# Side-chain replacements in a nanobody directed at the thioesterase THEM4

The nanobody covers a patch of β-strands and adjoining loops on acyl-coenzyme A thioesterase THEM4 from Nitrospirota, where small and hydrophobic residues lie among long, charged side chains. All structures and binding outcomes described here are computed, and none is measured.

Target sequence: MQLRDNQRCYVCGKKNPHGLAVDFVISSETRSIRATFIPSDRHQGYEGIVHGGILSSLLDEAMAKLAFTLGIPAVTAEMTVKFKTPASPGDELTLSGRLIHETHRLIQAEAKIERGPVTIAEAKGKLLRMQS

Starting nanobody sequence: EVQLQASGGGFVQPGGSLRLSCAASGSSISNFFMGWFRQAPGKEREFVSAIGSIRSPKSYYADSVKGRFTISRDNSKNTVYLQMNSLRAEDTATYYCAPSFSSWDTTPGAYWGQGTQVTVSS

The predicted pose of the binder on its target:
């Protein structure tokens, strides 16, 4: 199965009018990815609290987009998210991702979301390499 | 892919000043949180200062540099600056910039470009 980016990804797709439109920068040398995202009130779950699903989608995308951009076609098979501190609309969030370990079929990755020095959420992911 | 080039380092006496620049190419950094980190020989890379994107330009400082260092950005030049005043011997390090506040930028191999050397000595 060959993975294709049609720019309609919910998180980073520039052609998805209902998505988050997050810009990412990637370092191939350090195998790292970064983004900044400021949620609005449309991203909340309970009043004044960013929905955990929004945070989870950011975390997943950081890991998956990093792998894809580095030439590793993979899809998320498992992700464990720990929510440490609530985020609110208007918070300036930084998103970080990195690849930890690769085997022939499995990629282990990590991601986290921070507000300044405060950790908002963190994830560990297992991505399944697709055959090409 | 973004390239970040830190510059403006040099040799300076204690109490002196330097201004570091972090110029970006390949992508605009105006919508990104930007940070400065430093690494002395034999030590782990540590957080120095950070500034939010143009939409939320809040500044952050490590306790060891508060009151002495000032971070700023000029988005028309795609550049972030670190004004370092009242320099001390313990500020001697290679300084790096990154599009992150993340503590992961203190891990070996988490570089976003070449750093610039600052040496403070009598």
């Amino acid at each position: 199965m060959q993975l294709r980016d049609n720019q309609r990804c919910y998180v980073c797709g520039k052609k998805n009018p209902h998505g988050l439109a997050v810009d990412f920068v990637i370092s191939s040398e350090t195998r790292s990815i970064r983004a900044t995202f400021i949620p609005s009130d449309r991203h909340q779950g309970y009043e004044g609290i960013v929905h955990g699903g929004i945070l989870s989608s950011l975390l997943d995308e950081a890991m998956a987009k990093l792998a894809f951009t580095l030439g590793i076609p993979a899809v998320t098979a498992e992700m464990t998210v720990k929510f440490k501190t609530p985020a609110s609309p208007g918070d300036e969030l930084t998103l970080s991702g990195r690849l930890i370990h690769e085997t022939h079929r499995l990629i282990q990755a990590e991601a986290k979301i921070e507000r300044g020095p405060v950790t908002i959420a963190e994830a560990k992911g297992k991505l399944l390499r697709m055959q090409s | 892919e973004v390239q970040l080039q830190a510059s403006g380092g040099g040799f300076v006496q204690p109490g002196g000043s330097l201004r570091l620049s972090c110029a970006a190419s390949g992508s605009s950094i105006s919508n990104f949180f930007m940070g400065w980190f430093r690494q002395a020989p034999g030590k782990e890379r540590e957080f120095v200062s950070a500034i939010g994107s143009i939409r939320s330009p809040k500044s952050y400082y490590a306790d060891s540099v508060k009151g002495r260092f000032t971070i700023s950005r000029d988005n028309s030049k795609n550049t972030v600056y670190l004004q370092m005043n009242s320099l001390r011997a313990e500020d001697t390090a290679t300084y790096y910039c990154a599009p992150s506040f993340s503590s992961w930028d203190t891990t070996p191999g988490a570089y976003w470009g070449q750093g610039t050397q600052v040496t403070v000595s009598s």

Residues are numbered sequentially along each chain, without an antibody numbering scheme. Each trial alters the working design, meaning the best nanobody so far.

## Trial 1: F101H, S102N, S103Y

These replacements fall in CDR3, where Phe101 rests against target Gly116 and Pro117, Ser102 grazes the strands, and Ser103 hydrogen-bonds to target Lys112. The variant underperforms in silico by a wide margin and is dropped. No reliable binding pose emerges. A more polar ring at 101 may weaken the packing, and tyrosine may crowd the space at 103.

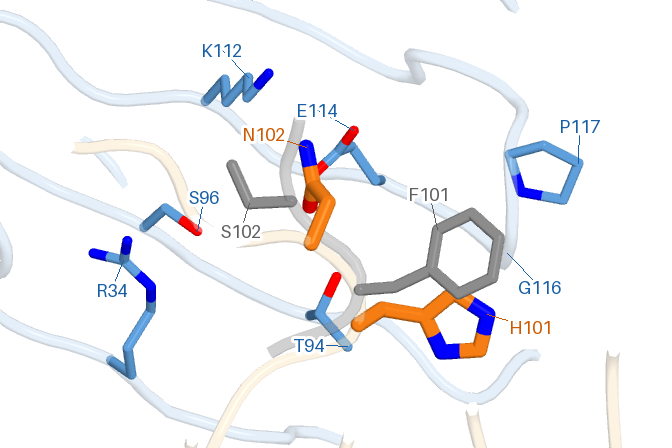
F101H and S102N overlaid on the earlier pose near target Ser96, Gly116 and Pro117, with old side chains gray, new ones orange and target residues blue. Each close-up shows one of several predicted models, with close polar atoms joined by dashes; the text goes by what most predictions agree on, which may be fewer bonds.

## Trial 2: F32I, G52Q, R55I

Phe32 of CDR1 lies against target Asp23, Phe24, Val25 and Ala35. In CDR2, Gly52 and Arg55 just reach target Glu92 and Ile38, respectively. In silico, this combination severely underperforms. Its placement on the target is uncertain, perhaps because branched isoleucine cannot cover the patch as a flat ring does.

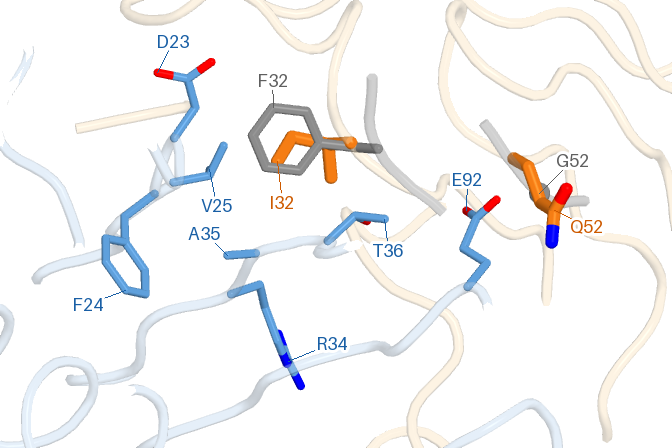
F32I and G52Q with target Asp23, Phe24, Val25, Ala35 and Glu92.

## Trial 3: N31S, G52R

Asn31 of CDR1 brushes target Asp23 and Thr36, while Gly52 sits at the edge of target Glu92. The pair greatly underperforms in silico and yields no dependable complex. Arginine could in principle pair with the glutamate, but a position that holds glycine may lack room for it.

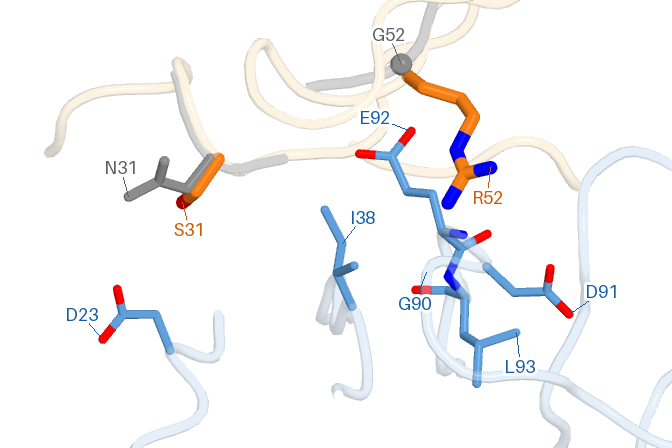
G52R and N31S overlaid on the earlier pose, beside target Asp23 and Glu92.

## Trial 4: S56R, W104Q, T107Y

Trp104 of CDR3 spans two target strands, covering Ser96, Gly97, Arg98, Glu110, Ala111 and Lys112. Ser56 skims target Ile38 and Glu92, and Thr107 has no persistent partner. The design underperforms heavily in silico, with no credible pose. Losing the ring is a plausible cause, since flexible, polar glutamine offers less surface to the exposed glycine and the aliphatic stems around it.

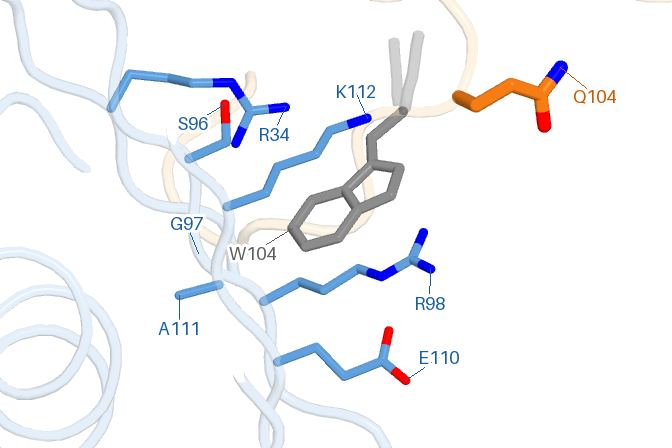
W104Q overlaid on the earlier pose, against target Gly97, Arg98, Glu110 and Lys112.

## Trial 5: P99Y, S103T, A110N

Within CDR3, Pro99 contacts target Val25 and Arg34, Ser103 bonds to target Lys112, and Ala110 lightly touches target Thr30. Replacing them gives a nanobody that underperforms badly in silico and cannot be placed with confidence. Proline may brace the base of the loop in a way that bulky tyrosine cannot.

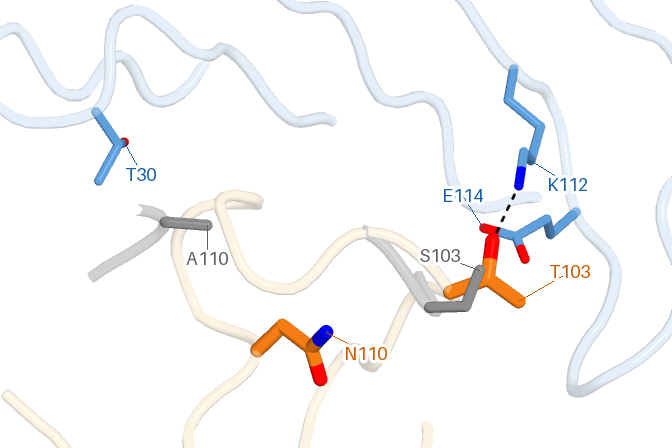
S103T and A110N near target Thr30, Lys112 and Glu114.

## Trial 6: S100I, S102A, G109S

Ser100 leans on target Arg34 and hydrogen-bonds to it. Ser102 lies loosely among target Arg34, Ser96, Lys112 and Glu114, and Gly109 grazes target Thr30. Here the variant sharply underperforms in silico. Its pose is unresolved, possibly because removing both hydroxyls leaves charged target groups short of partners.

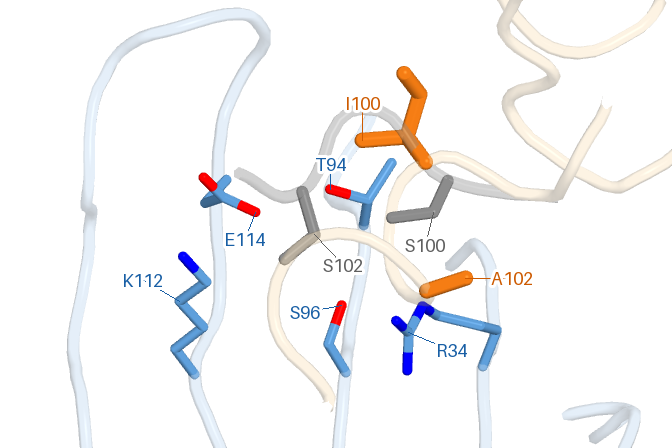
S100I and S102A overlaid on the earlier pose, near target Arg34, Ser96 and Glu114.

## Trial 7: S56R, S102D, G109N

All three original residues make only glancing contact: Ser56 with target Ile38 and Glu92, Ser102 with the strands, and Gly109 with target Thr30. The result underperforms by far in silico, without a trustworthy pose. Such light contacts explain little, although aspartate could be repelled by target Glu114.

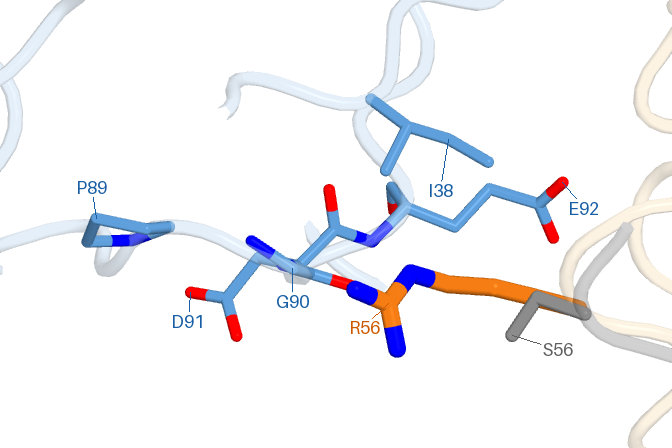
S56R overlaid on the earlier pose, beside target Ile38 and Glu92.

## Trial 8: F33N, G52K, F101L

Phe33 of CDR1 packs against target Glu92 and Thr94, and its backbone bonds to target Thr36. Gly52 borders the same glutamate, and Phe101 covers target Gly116 and Pro117. In silico the variant underperforms markedly, and no convincing complex forms. Lost aromatic packing may contribute. Glutamine, arginine and lysine at 52 have each accompanied a large decline, suggesting limited space, though none is tested alone.

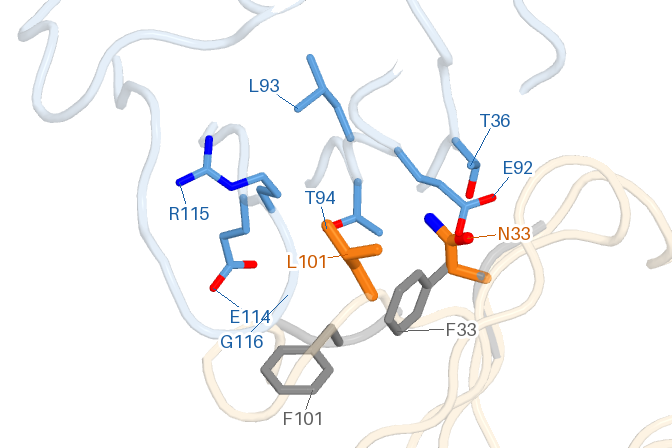
F101L and F33N overlaid on the earlier pose, with target Thr36, Glu92, Thr94 and Gly116.

## Trial 9: N31S, F33W, S102A

Asn31 lies near target Asp23, Phe33 rests on target Glu92 and Thr94, and Ser102 skirts the strands. This set strongly underperforms in silico, so the starting nanobody remains the working design. No pose is secure enough to show whether the larger ring or the altered polar residues are responsible.

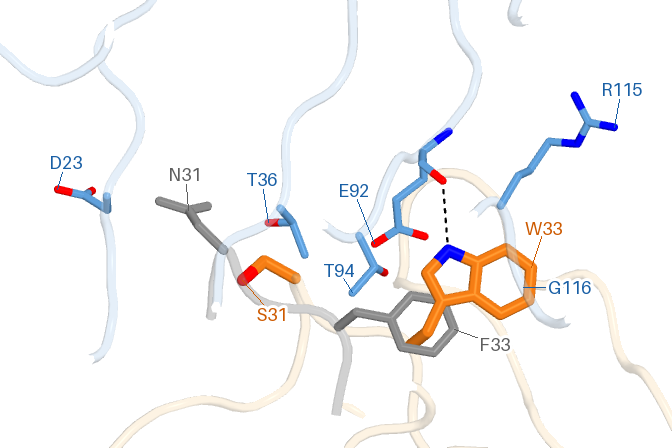
F33W and N31S near target Asp23, Thr36, Glu92 and Thr94.

## Trial 10: F33W, T106S

Phe33 contacts target Thr36, Glu92 and Thr94, whereas Thr106 of CDR3 has no stable contact. The variant outperforms the working design in silico, and both replacements are carried forward.

Trp33 keeps the backbone bond to target Thr36, packs against that residue and Glu92, and adds a hydrogen bond to the Glu92 backbone. The backbone of binder Phe101 gains a bond to target Thr94, while Pro99 loses its packing on target Arg34. The indole NH, which phenylalanine lacks, may account for the gain, but Ser106, still without a steady partner, could act through loop shape. Tryptophan's tolerance here casts suspicion on N31S or S102A in trial 9.

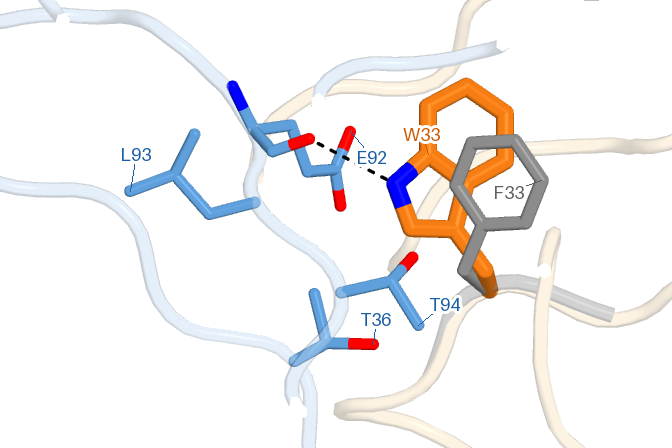
F33W with target Thr36, Glu92 and Thr94.

## Trial 11: N31K, W33V, W104F

In the working design, Asn31 hydrogen-bonds to target Asp23, Trp33 engages target Thr36 and Glu92, and Trp104 spans the strands around target Gly97. The variant performs about equally in silico and is not adopted.

Lys31 forms a salt bridge with target Asp23. Val33 keeps the backbone bond and packs against target Glu92 and Thr94, while Phe104 covers the same residues as tryptophan. Pro99 regains target Arg34, but the bonds from position 33 to target Glu92 and from Phe101 to target Thr94 disappear. Gains and losses may cancel.

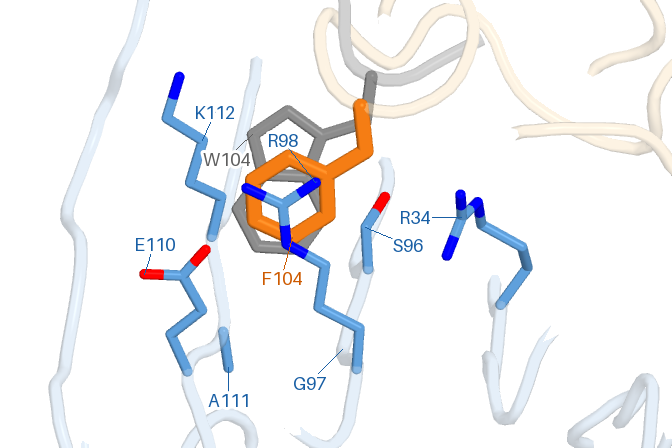
W104F over target Gly97, Arg98, Glu110 and Lys112.

## Trial 12: S102T, W104F

Ser102 now hydrogen-bonds to target Ser96 and Glu114, close to where Trp104 crosses the strands. In silico, the double replacement underperforms drastically and leaves the pose undefined. Since phenylalanine is tolerated in trial 11, threonine's extra methyl group may be the obstacle, or Phe104 may depend on accompanying changes.

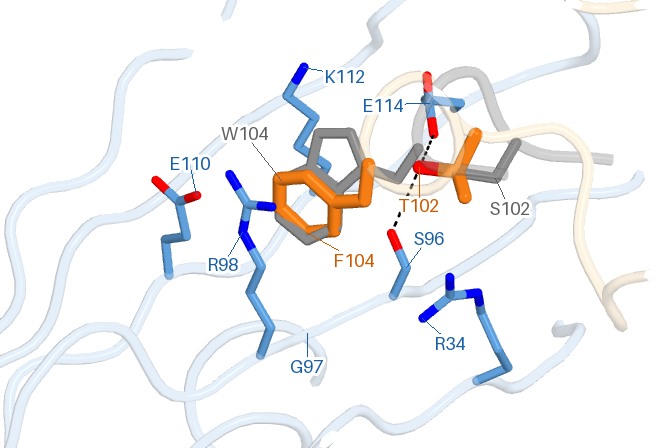
W104F and S102T with target Ser96, Gly97, Lys112 and Glu114.

## Trial 13: I54A, W104F

Ile54 of CDR2 makes no lasting target contact, while Trp104 covers the patch around target Gly97. This pairing underperforms in silico by a large margin, with no reliable pose. The contacts do not explain it. Ile54 might support its own loop, or the smaller ring might suit this background poorly.

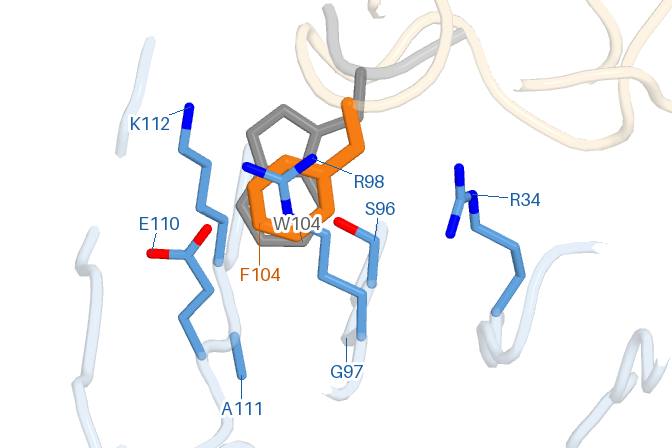
W104F among target Arg34, Gly97, Arg98 and Lys112.

## Trial 14: S103A, W104F

Ser103 hydrogen-bonds to target Lys112 and Glu114, and the adjacent Trp104 lies across the strands. The variant underperforms in silico and is set aside.

Ala103 gives up those bonds and merely brushes target Arg34. Phe104 retains the packing and adds a backbone bond to that arginine. Binder Ser102 gains a bond to target Lys112, and Trp33 and Pro99 add packing. However, the bonds of Asn31, Trp33 and Phe101 to target Asp23, Glu92 and Thr94, respectively, are lost. These polar losses may outweigh the gains.

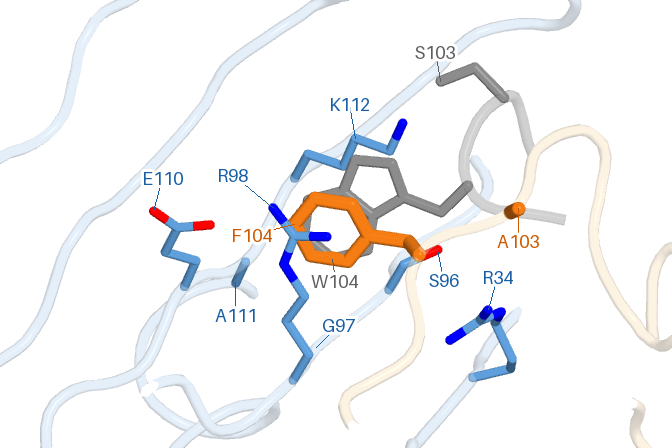
W104F and S103A beside target Arg34, Gly97 and Lys112.

## Trial 15: N31K, S102T

Asn31 bonds to target Asp23, and Ser102 to target Ser96 and Glu114. With both replaced, the nanobody greatly underperforms in silico and has no well-defined pose. Lys31 is tolerated in trial 11, so Thr102 is the likelier cause. Asparagine, alanine, aspartate and threonine at 102 all appear only in much poorer variants, suggesting a need for serine's compact hydroxyl, though none is tested singly.

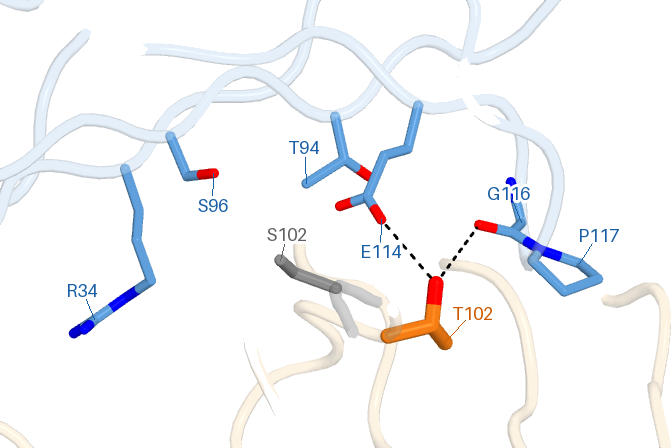
S102T with target Arg34, Ser96 and Glu114.

## Trial 16: W33V, S103A, W104F

Trp33 contacts target Thr36 and Glu92, Ser103 bonds to target Lys112 and Glu114, and Trp104 covers the strands around target Gly97. Together the replacements outperform the working design in silico, and all are kept.

Val33 preserves the backbone bond to target Thr36 and packs against target Glu92 and Thr94. Ala103 and Phe104 behave as in trial 14. Binder Tyr60, Pro99 and Asp105 gain packing on target Gly116, Arg34 and Thr30, respectively, while Asn31, Phe101 and Ser102 lose bonds to target Asp23, Thr94 and Ser96. Only W33V separates this variant from trial 14, so valine is beneficial in this background. Its smaller size may let the altered CDR3 settle more closely.

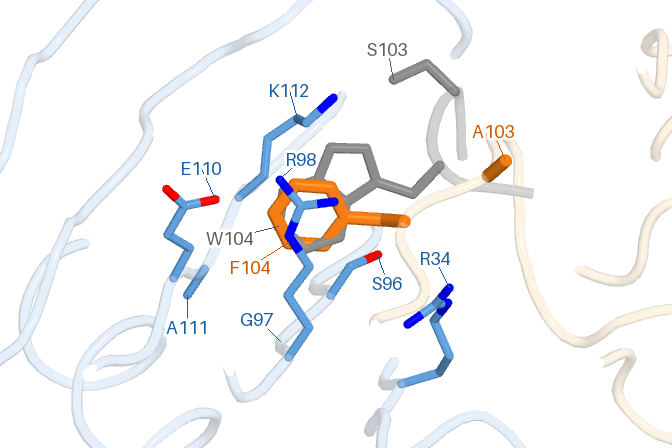
W104F and S103A with target Arg34, Ser96, Gly97 and Lys112.

## The resulting design

The best design overall comes from trial 16 and differs from the start by F33V, S103A, W104F and T106S. It far outperforms the starting nanobody in silico, although its predicted interface is only moderately confident.

Final nanobody sequence: EVQLQASGGGFVQPGGSLRLSCAASGSSISNFVMGWFRQAPGKEREFVSAIGSIRSPKSYYADSVKGRFTISRDNSKNTVYLQMNSLRAEDTATYYCAPSFSAFDSTPGAYWGQGTQVTVSS

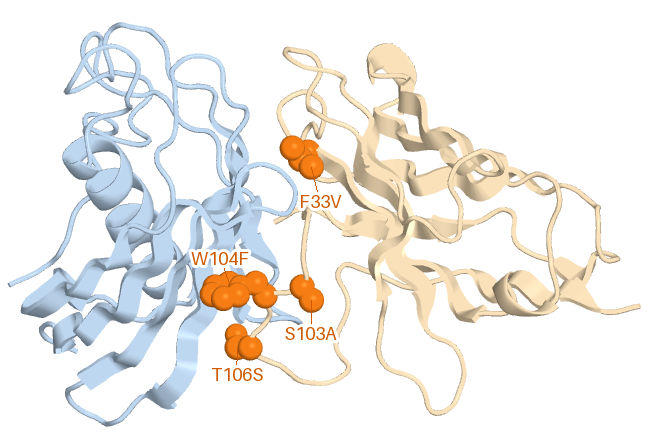
The final complex, with the target pale blue, the binder pale orange and side chains that differ from the start shown as orange spheres.

## What the target asks of a binder

The predictions favor aromatic side chains at binder position 32 against target Phe24 and Val25, at 101 against target Gly116 and Pro117, and at 104 over target Gly97 and its neighbors. Framework Trp112 adds packing around target Val25 and Arg34. Position 33 bonds to target Thr36 through its backbone and accepts hydrophobic side chains of different sizes. Phe104 holds up only in variants that also carry Val33, so these positions are best chosen together.

Polar contacts complete the modelled interface. Binder Asp105 forms a salt bridge with target Arg34, Ser53 bonds to target Glu92, and Ser102 to target Glu114. Ser106 and Thr107 make backbone bonds with target Thr30, and Glu1 bonds to target Ser28. Alanine suffices at 103 alongside Val33 and Phe104.

The predictions disfavor long side chains at 52, any tested replacement of Ser102, bulk at 99 or 100, and loss of the phenylalanine at 32 or 101 or the ring at 104. Each warning rests on combined replacements and remains an inference.